Interviewer: The target is a bacterial calcium-binding protein, or possibly one domain of it: MIDEAVVDCYNESEQAMGLFTMIEESLSLPFPITIFGVQVTVEAVRQNDTGEVVAVCTRGRERQNIPIVDLPLPTPRPKGAEWIEAYRRWARGR

The starting binder is a nanobody, numbered sequentially along its chain: DVQLVESGGGSVQAGGSLRLSCAASGKIPSRTAYGWFRQAPGKEREGVAAGLSSSGATYYADSVKGRFTVSLDNAENTVYLQMNSLKPEDTALYYCAASKLGDGGDLDEDSAPYWGQGTQVTVSS

A model of the two together, with the target as the first chain:
Amino acid sequence: MIDEAVVDCYNESEQAMGLFTMIEESLSLPFPITIFGVQVTVEAVRQNDTGEVVAVCTRGRERQNIPIVDLPLPTPRPKGAEWIEAYRRWARGR
Amino acid sequence: DVQLVESGGGSVQAGGSLRLSCAASGKIPSRTAYGWFRQAPGKEREGVAAGLSSSGATYYADSVKGRFTVSLDNAENTVYLQMNSLKPEDTALYYCAASKLGDGGDLDEDSAPYWGQGTQVTVSS
């Protein structure tokens, strides 16, 4: 999965973009998550100004970004969540 | 294992304030979910406030939003809940909770959420 996403990528910025592209194409959105009994909706994924992949999360009128590496995932996982797992492994290993 | 000990509960009149503290006996991981639950007599336990330590994102139950503030002080290894404009319906046993965020993205099944023993908050009308 990681190798597939980063083919022809020479640096970490290009690798992150490749993994983001796979997430964007594959992840079923929106989906709910629960953080200590508080429900939050994951509406989208983005890359921030430093190239880090973030989840755009909402509750009511508030919108807050959570780095994908910190995003709690529900059970059952949304379709395409395997690419989030791949991104996390890539980010942790590098 | 990390142990969590809540303090700061007590009795206060409606409109008053209290600050709950939750001291951890061990080092809280740099990537931690933390928060507070409460349970009133005869009711189910409910989430009150939650935060993610690395992003700084915080979330609140609708019933407390704008009145309560959750925070983490990494230097003191302590989670706080500032409760303002308290109402009688806030009367409950308040529990602190924390959970390590796994490097693989999931909660580790062997790392069940850490819980305190609870501290009582009573708000008189």

Where do they meet?

Designer: On a surface of strands and loops, edged by helices. The target offers a hydrophobic patch of Ile35, Phe36, Val38, Val40 and Ile66, with charged Arg59, Glu62 and Asp70 around it. All three CDR loops of the binder take part, along with some framework. These structures and outcomes come from a predictive model, not from measurement, and real binding may differ. Each variant is compared with the template, meaning the best design so far.

Interviewer: What does Arg31Ala do, in the binder's CDR1?

Designer: It is predicted to be deleterious. Arg31 forms a salt bridge with the target's Asp70 and a hydrogen bond to the backbone of Val69. Alanine can make neither and only grazes Asp70, which probably explains the decline.

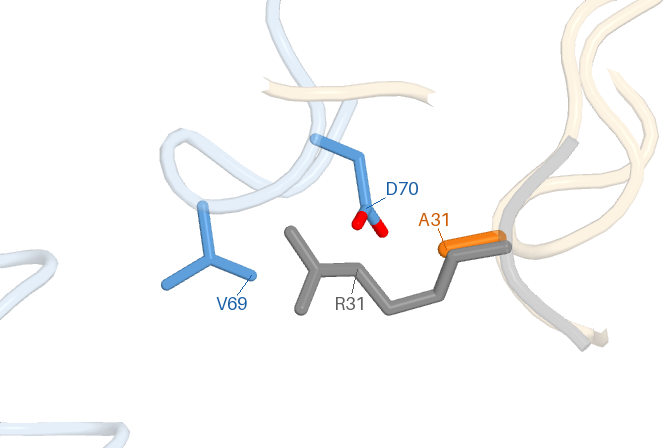
Arg31Ala beside the target's Val69 and Asp70, with the old side chain in gray, the new one in orange and target residues in blue. Throughout, dashed lines are the polar contacts of just the one model drawn; a bond that most other predictions lack is treated as absent in the text.

Interviewer: And Ser99Ala, in CDR3?

Designer: That edit is predicted to be neutral. Alanine rests against the target's Phe36 as serine does, so the hydroxyl seems dispensable. The binder's Asp106 and Leu107 gain hydrogen bonds to the target's Thr34, without a net benefit, and the template keeps serine.

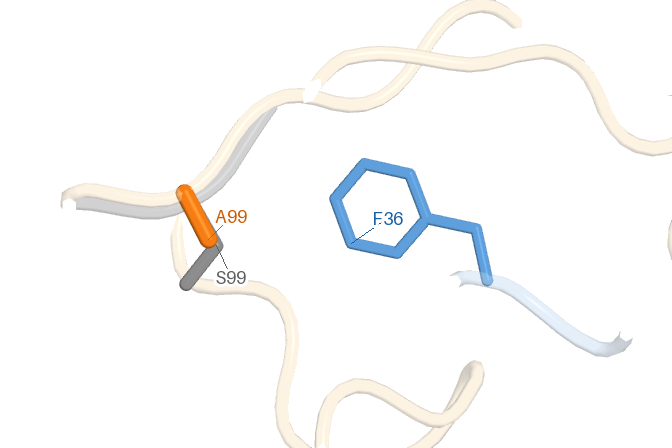
Ser99Ala with the target's Phe36.

Interviewer: How does Arg31Met fare?

Designer: This variant is expected to be a much weaker binder. Methionine is long and flexible like arginine, but uncharged, and it only brushes the target's Val69 and Asp70. The salt bridge and hydrogen bond are gone, and new packing elsewhere does not compensate. Length alone appears insufficient here.

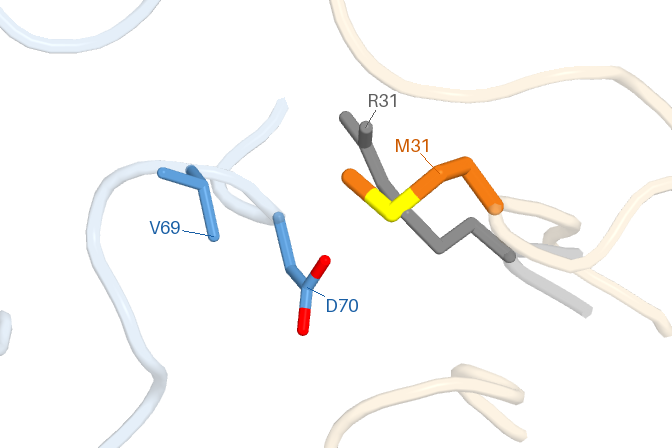
Arg31Met near the target's Val69 and Asp70.

Interviewer: What about Gly35Val, in CDR1?

Designer: It is predicted to be severely damaging. The binder's Gly35 sits at the edge of contact with the target's Phe36, and with valine there, the model finds no reliable arrangement of the complex. A plausible reading is that glycine leaves room for the aromatic ring.

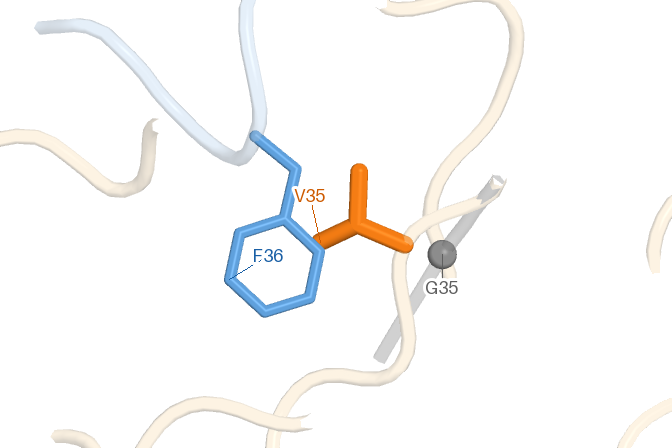
Gly35Val by the target's Phe36, with the variant laid onto the earlier design's pose.

Interviewer: And Tyr59Phe, in CDR2?

Designer: The swap is predicted to be harmless. Tyr59 lies across the target's Ile35, Val38, Val40, Gln64 and Ile66. Phenylalanine loses Gln64 but retains the hydrophobic partners, suggesting that the ring matters more than its hydroxyl. With nothing gained, tyrosine stays.

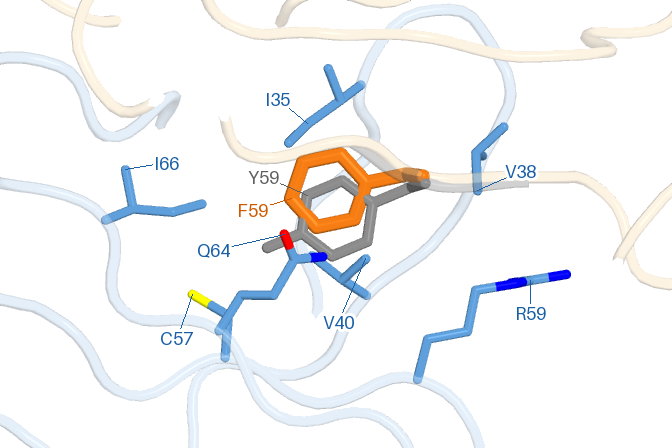
Tyr59Phe among target residues including Ile35, Val38, Val40, Gln64 and Ile66.

Interviewer: What happens with Gly35Ile?

Designer: It is predicted to be highly deleterious. As with valine, the binder cannot be placed on the target with confidence. Both side chains branch close to the backbone, so either could crowd the target's Phe36 or disturb the nanobody's own fold.

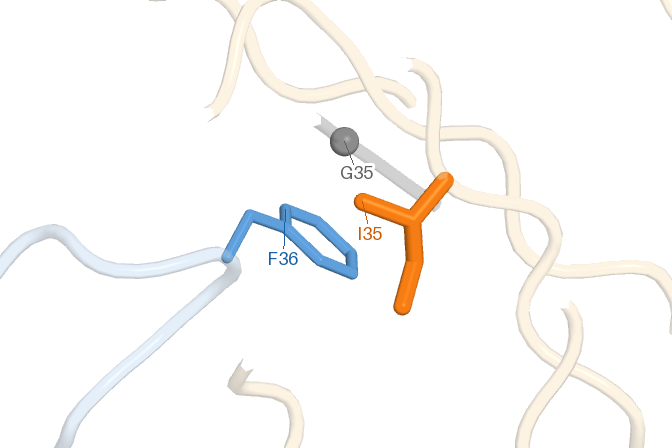
Gly35Ile next to the target's Phe36.

Interviewer: How about Ser99Arg?

Designer: A weaker binder is expected. Arginine still meets the target's Phe36, so the contacts alone do not explain the drop. It may be hard to fit a long, charged side chain where serine and alanine sit comfortably.

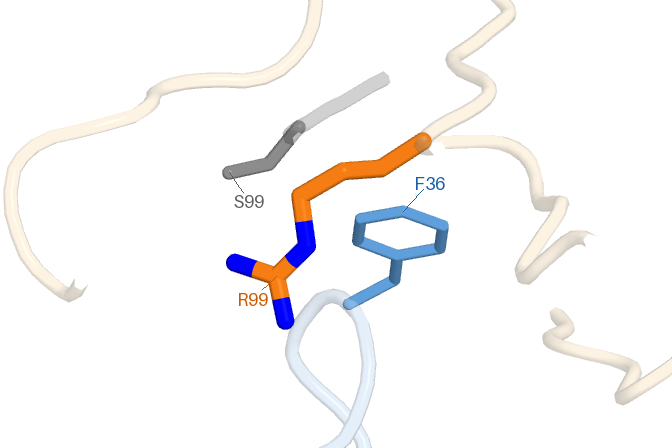
Ser99Arg against the target's Phe36.

Interviewer: What is the effect of Tyr34Glu, in CDR1?

Designer: The edit is predicted to be very harmful. The binder's Tyr34 has only marginal contact with the target's Phe36, yet glutamate leaves the docking uncertain. The tyrosine may support the binder's own loops, or a negative charge may be unwelcome near the hydrophobic patch.

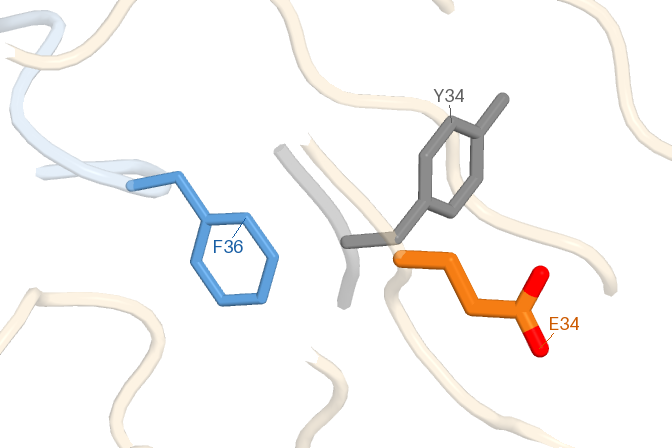
Tyr34Glu near the target's Phe36.

Interviewer: And Ser99Tyr?

Designer: It is predicted to be strongly damaging. Serine fits against the target's Phe36, whereas tyrosine yields no dependable binding geometry. Aromatic rings often pair well, but only with space to do so. Taken with arginine, this suggests that position 99 is cramped.

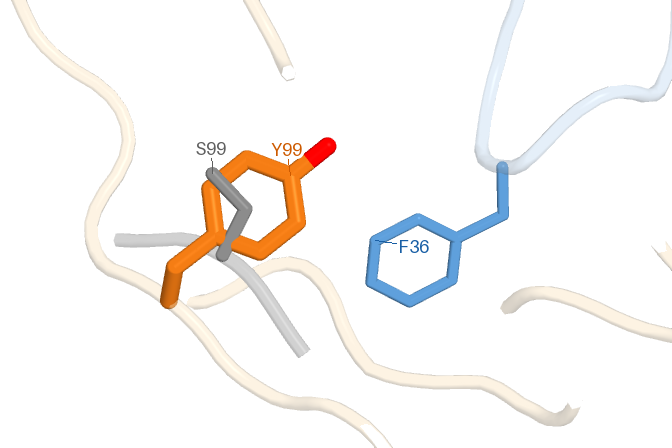
Ser99Tyr beside the target's Phe36.

Interviewer: What comes of Arg31Leu?

Designer: This variant is expected to bind more weakly. Leucine makes no lasting contact with the target, giving up arginine's bonds to Val69 and Asp70. Alanine, methionine and leucine all lack the charge and hydrogen-bond donors, the likely shared cause, although the contacts do not show why methionine fares worst.

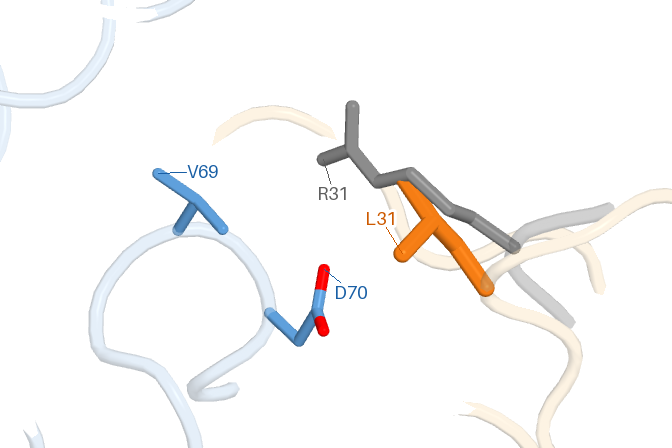
Arg31Leu with the target's Val69 and Asp70.

Interviewer: And Ser99Gly?

Designer: Glycine is predicted to be tolerated, with no real change. Serine's contact with the target's Phe36 fades to a light touch, apparently at no cost. Staying small seems to matter more here than making contact. The template remains the starting design.

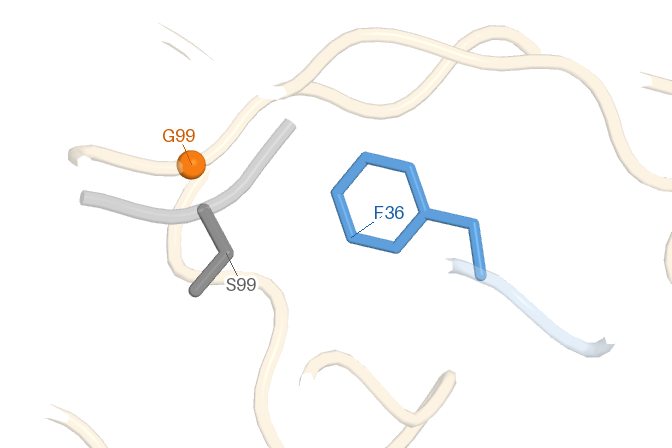
Ser99Gly alongside the target's Phe36.

Interviewer: How does Tyr59Thr compare?

Designer: It is predicted to be harmful. Threonine keeps the target's Val38 and Val40 but no longer reaches Ile35, Gln64 or Ile66. Since phenylalanine gives up Gln64 without penalty, the lost cover over the isoleucines is the likelier cause.

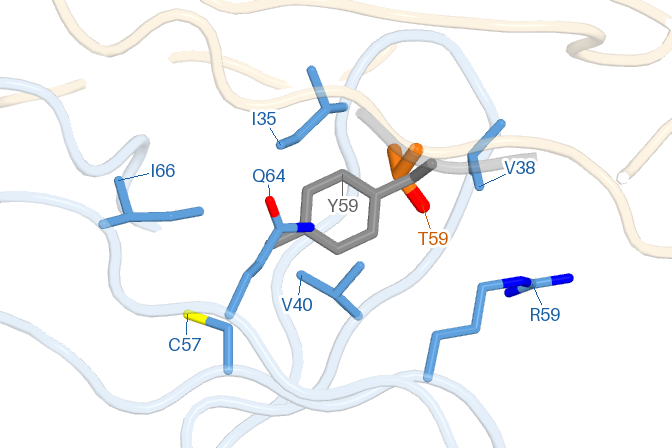
Tyr59Thr facing target residues including Ile35, Val38, Val40 and Ile66.

Interviewer: What about Gly105Glu, in CDR3?

Designer: The change is predicted to be neutral, and it is not kept. Neither glycine nor glutamate holds a persistent contact with the target. The side chain probably points into solvent, where a charge is easily accommodated but adds little.

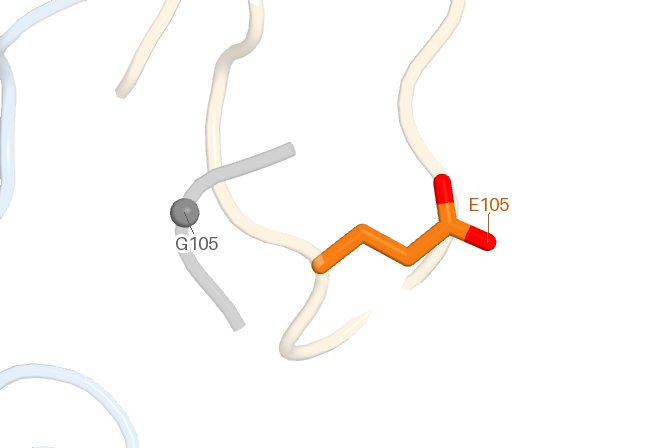
Gly105Glu, with the old binder laid onto the new pose and no target residue close enough to be drawn.

Interviewer: And Asp106Thr, its neighbour?

Designer: That edit is predicted to be beneficial. Aspartate only skims the target's Leu73 and Arg77, while threonine settles against Pro74. Being uncharged and carrying a methyl group, threonine may be a better match for this largely nonpolar loop. This variant becomes the template.

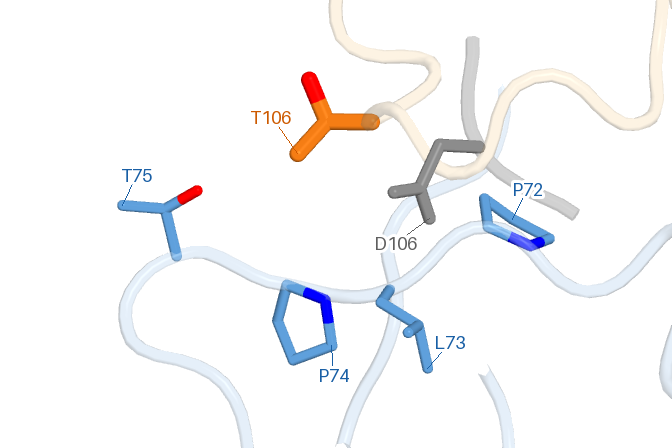
Asp106Thr by the target's Pro72, Leu73, Pro74 and Thr75, with the old binder laid onto the new pose.

Interviewer: With Thr106 in place, what does Gly102Ser do?

Designer: A far weaker binder is expected. Gly102 lies lightly against the target's Val69 and Asp70, whereas serine grazes Arg88 instead. The binder's Asp103 gains a salt bridge to the target's Arg92, and Gly105 a backbone hydrogen bond to Leu73. However, the binder's Leu107 loses its packing against Phe36, and its Phe37 leaves the target's Gly37. CDR3 appears to rearrange, perhaps because its original shape needs glycine's backbone freedom.

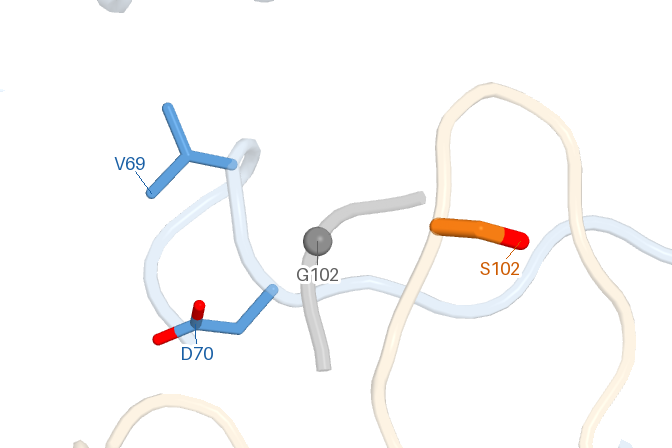
Gly102Ser near the target's Val69 and Asp70.

Interviewer: And Leu101Val, in the same loop?

Designer: It is predicted to be very damaging. Valine touches the target's Asp70 just as leucine does, but the surroundings change. The binder's Leu107 loses a backbone hydrogen bond with Phe36, and its Arg31 comes close to the target's Arg92, a like charge. New contacts, including the Asp103 salt bridge to Arg92, do not make up for this. The shorter, branched side chain may shift the loop.

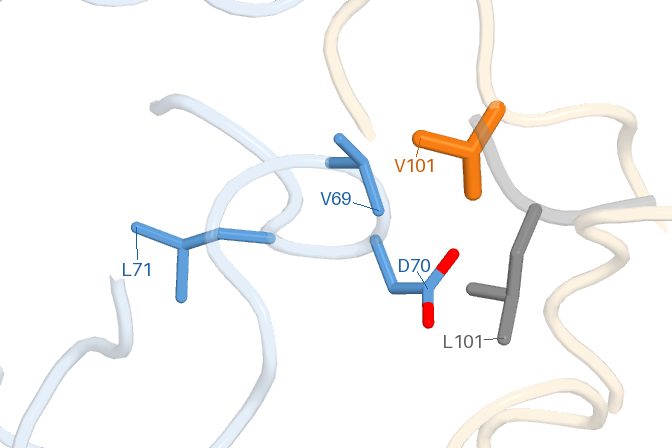
Leu101Val with the target's Val69, Asp70 and Leu71.

Interviewer: How does Ala112Ile fare, further along CDR3?

Designer: It is predicted to be advantageous. Alanine already meets the target's Phe36, and isoleucine offers that ring more hydrophobic surface, probably filling spare room. Some contacts lapse: the binder's Phe37 with Gly37, Ala50 with Ile35, and Thr106 with Pro74. That last loss cautions against treating the proline contact as essential. The template now carries both Thr106 and Ile112.

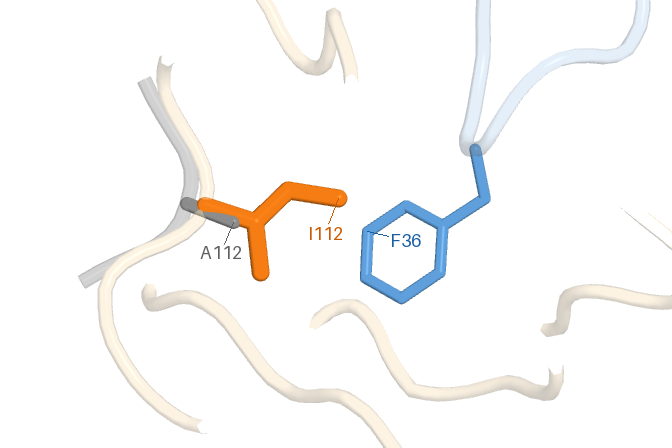
Ala112Ile against the target's Phe36.

Interviewer: What about Leu101Arg?

Designer: This edit is predicted to be strongly deleterious. Arginine keeps leucine's contact with the target's Asp70 and adds a hydrogen bond to its backbone, but no salt bridge. Meanwhile, the binder's Arg31 gains a salt bridge with the target's Glu52, and Ser55 loses contact with Pro67. These shifts do not clearly account for so large a drop. Together with valine, the result suggests that leucine's particular shape helps seat the loop.

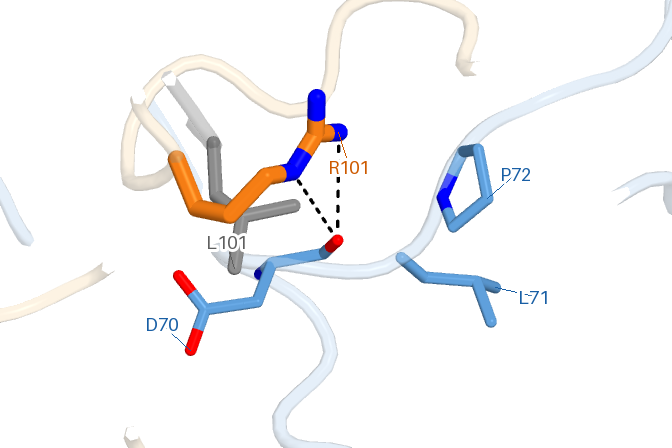
Leu101Arg beside the target's Asp70, Leu71 and Pro72.

Interviewer: Which design comes out best overall?

Designer: The one combining Asp106Thr and Ala112Ile. It is expected to be a much stronger binder than the starting nanobody, and its interface is modelled with confidence. Its sequence is: DVQLVESGGGSVQAGGSLRLSCAASGKIPSRTAYGWFRQAPGKEREGVAAGLSSSGATYYADSVKGRFTVSLDNAENTVYLQMNSLKPEDTALYYCAASKLGDGGTLDEDSIPYWGQGTQVTVSS

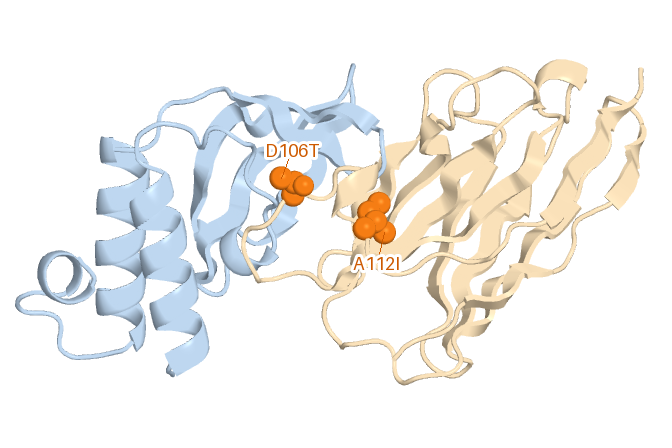
The whole final complex, with the target in pale blue, the binder in pale orange and the side chains changed by Asp106Thr and Ala112Ile as orange spheres.

Interviewer: So what does this target want from a binder?

Designer: The predictions favor a snug hydrophobic pocket around its Phe36, built from the binder's Ala33, Phe37, Ala50, Ala97, Leu107 and Ile112. Size has to be judged position by position: isoleucine improves on alanine at 112, while 99 prefers a small residue and 35 does best as glycine. They also favor an aromatic ring at binder position 59, either tyrosine or phenylalanine, covering the target's Ile35, Val38, Val40 and Ile66, with Leu52 alongside.

Around that core, they favor Arg31 paired with the target's Asp70. The modelled interface also has a hydrogen bond from the binder's Ser54 to Asp70, and salt bridges from its Asp62 and Lys65 to the target's Arg59 and Glu62, though no variant tests these. In CDR3, the preference is for Leu101, Gly102 and threonine over aspartate at 106, while 105 accepts glutamate as readily as glycine.

They argue against nonpolar replacements for Arg31, bulk at 35 or 99, glutamate at 34, and trading the ring at 59 for a short side chain. They also discourage disturbing 101 and 102, where variants gain new polar bonds and are still predicted to bind far more weakly.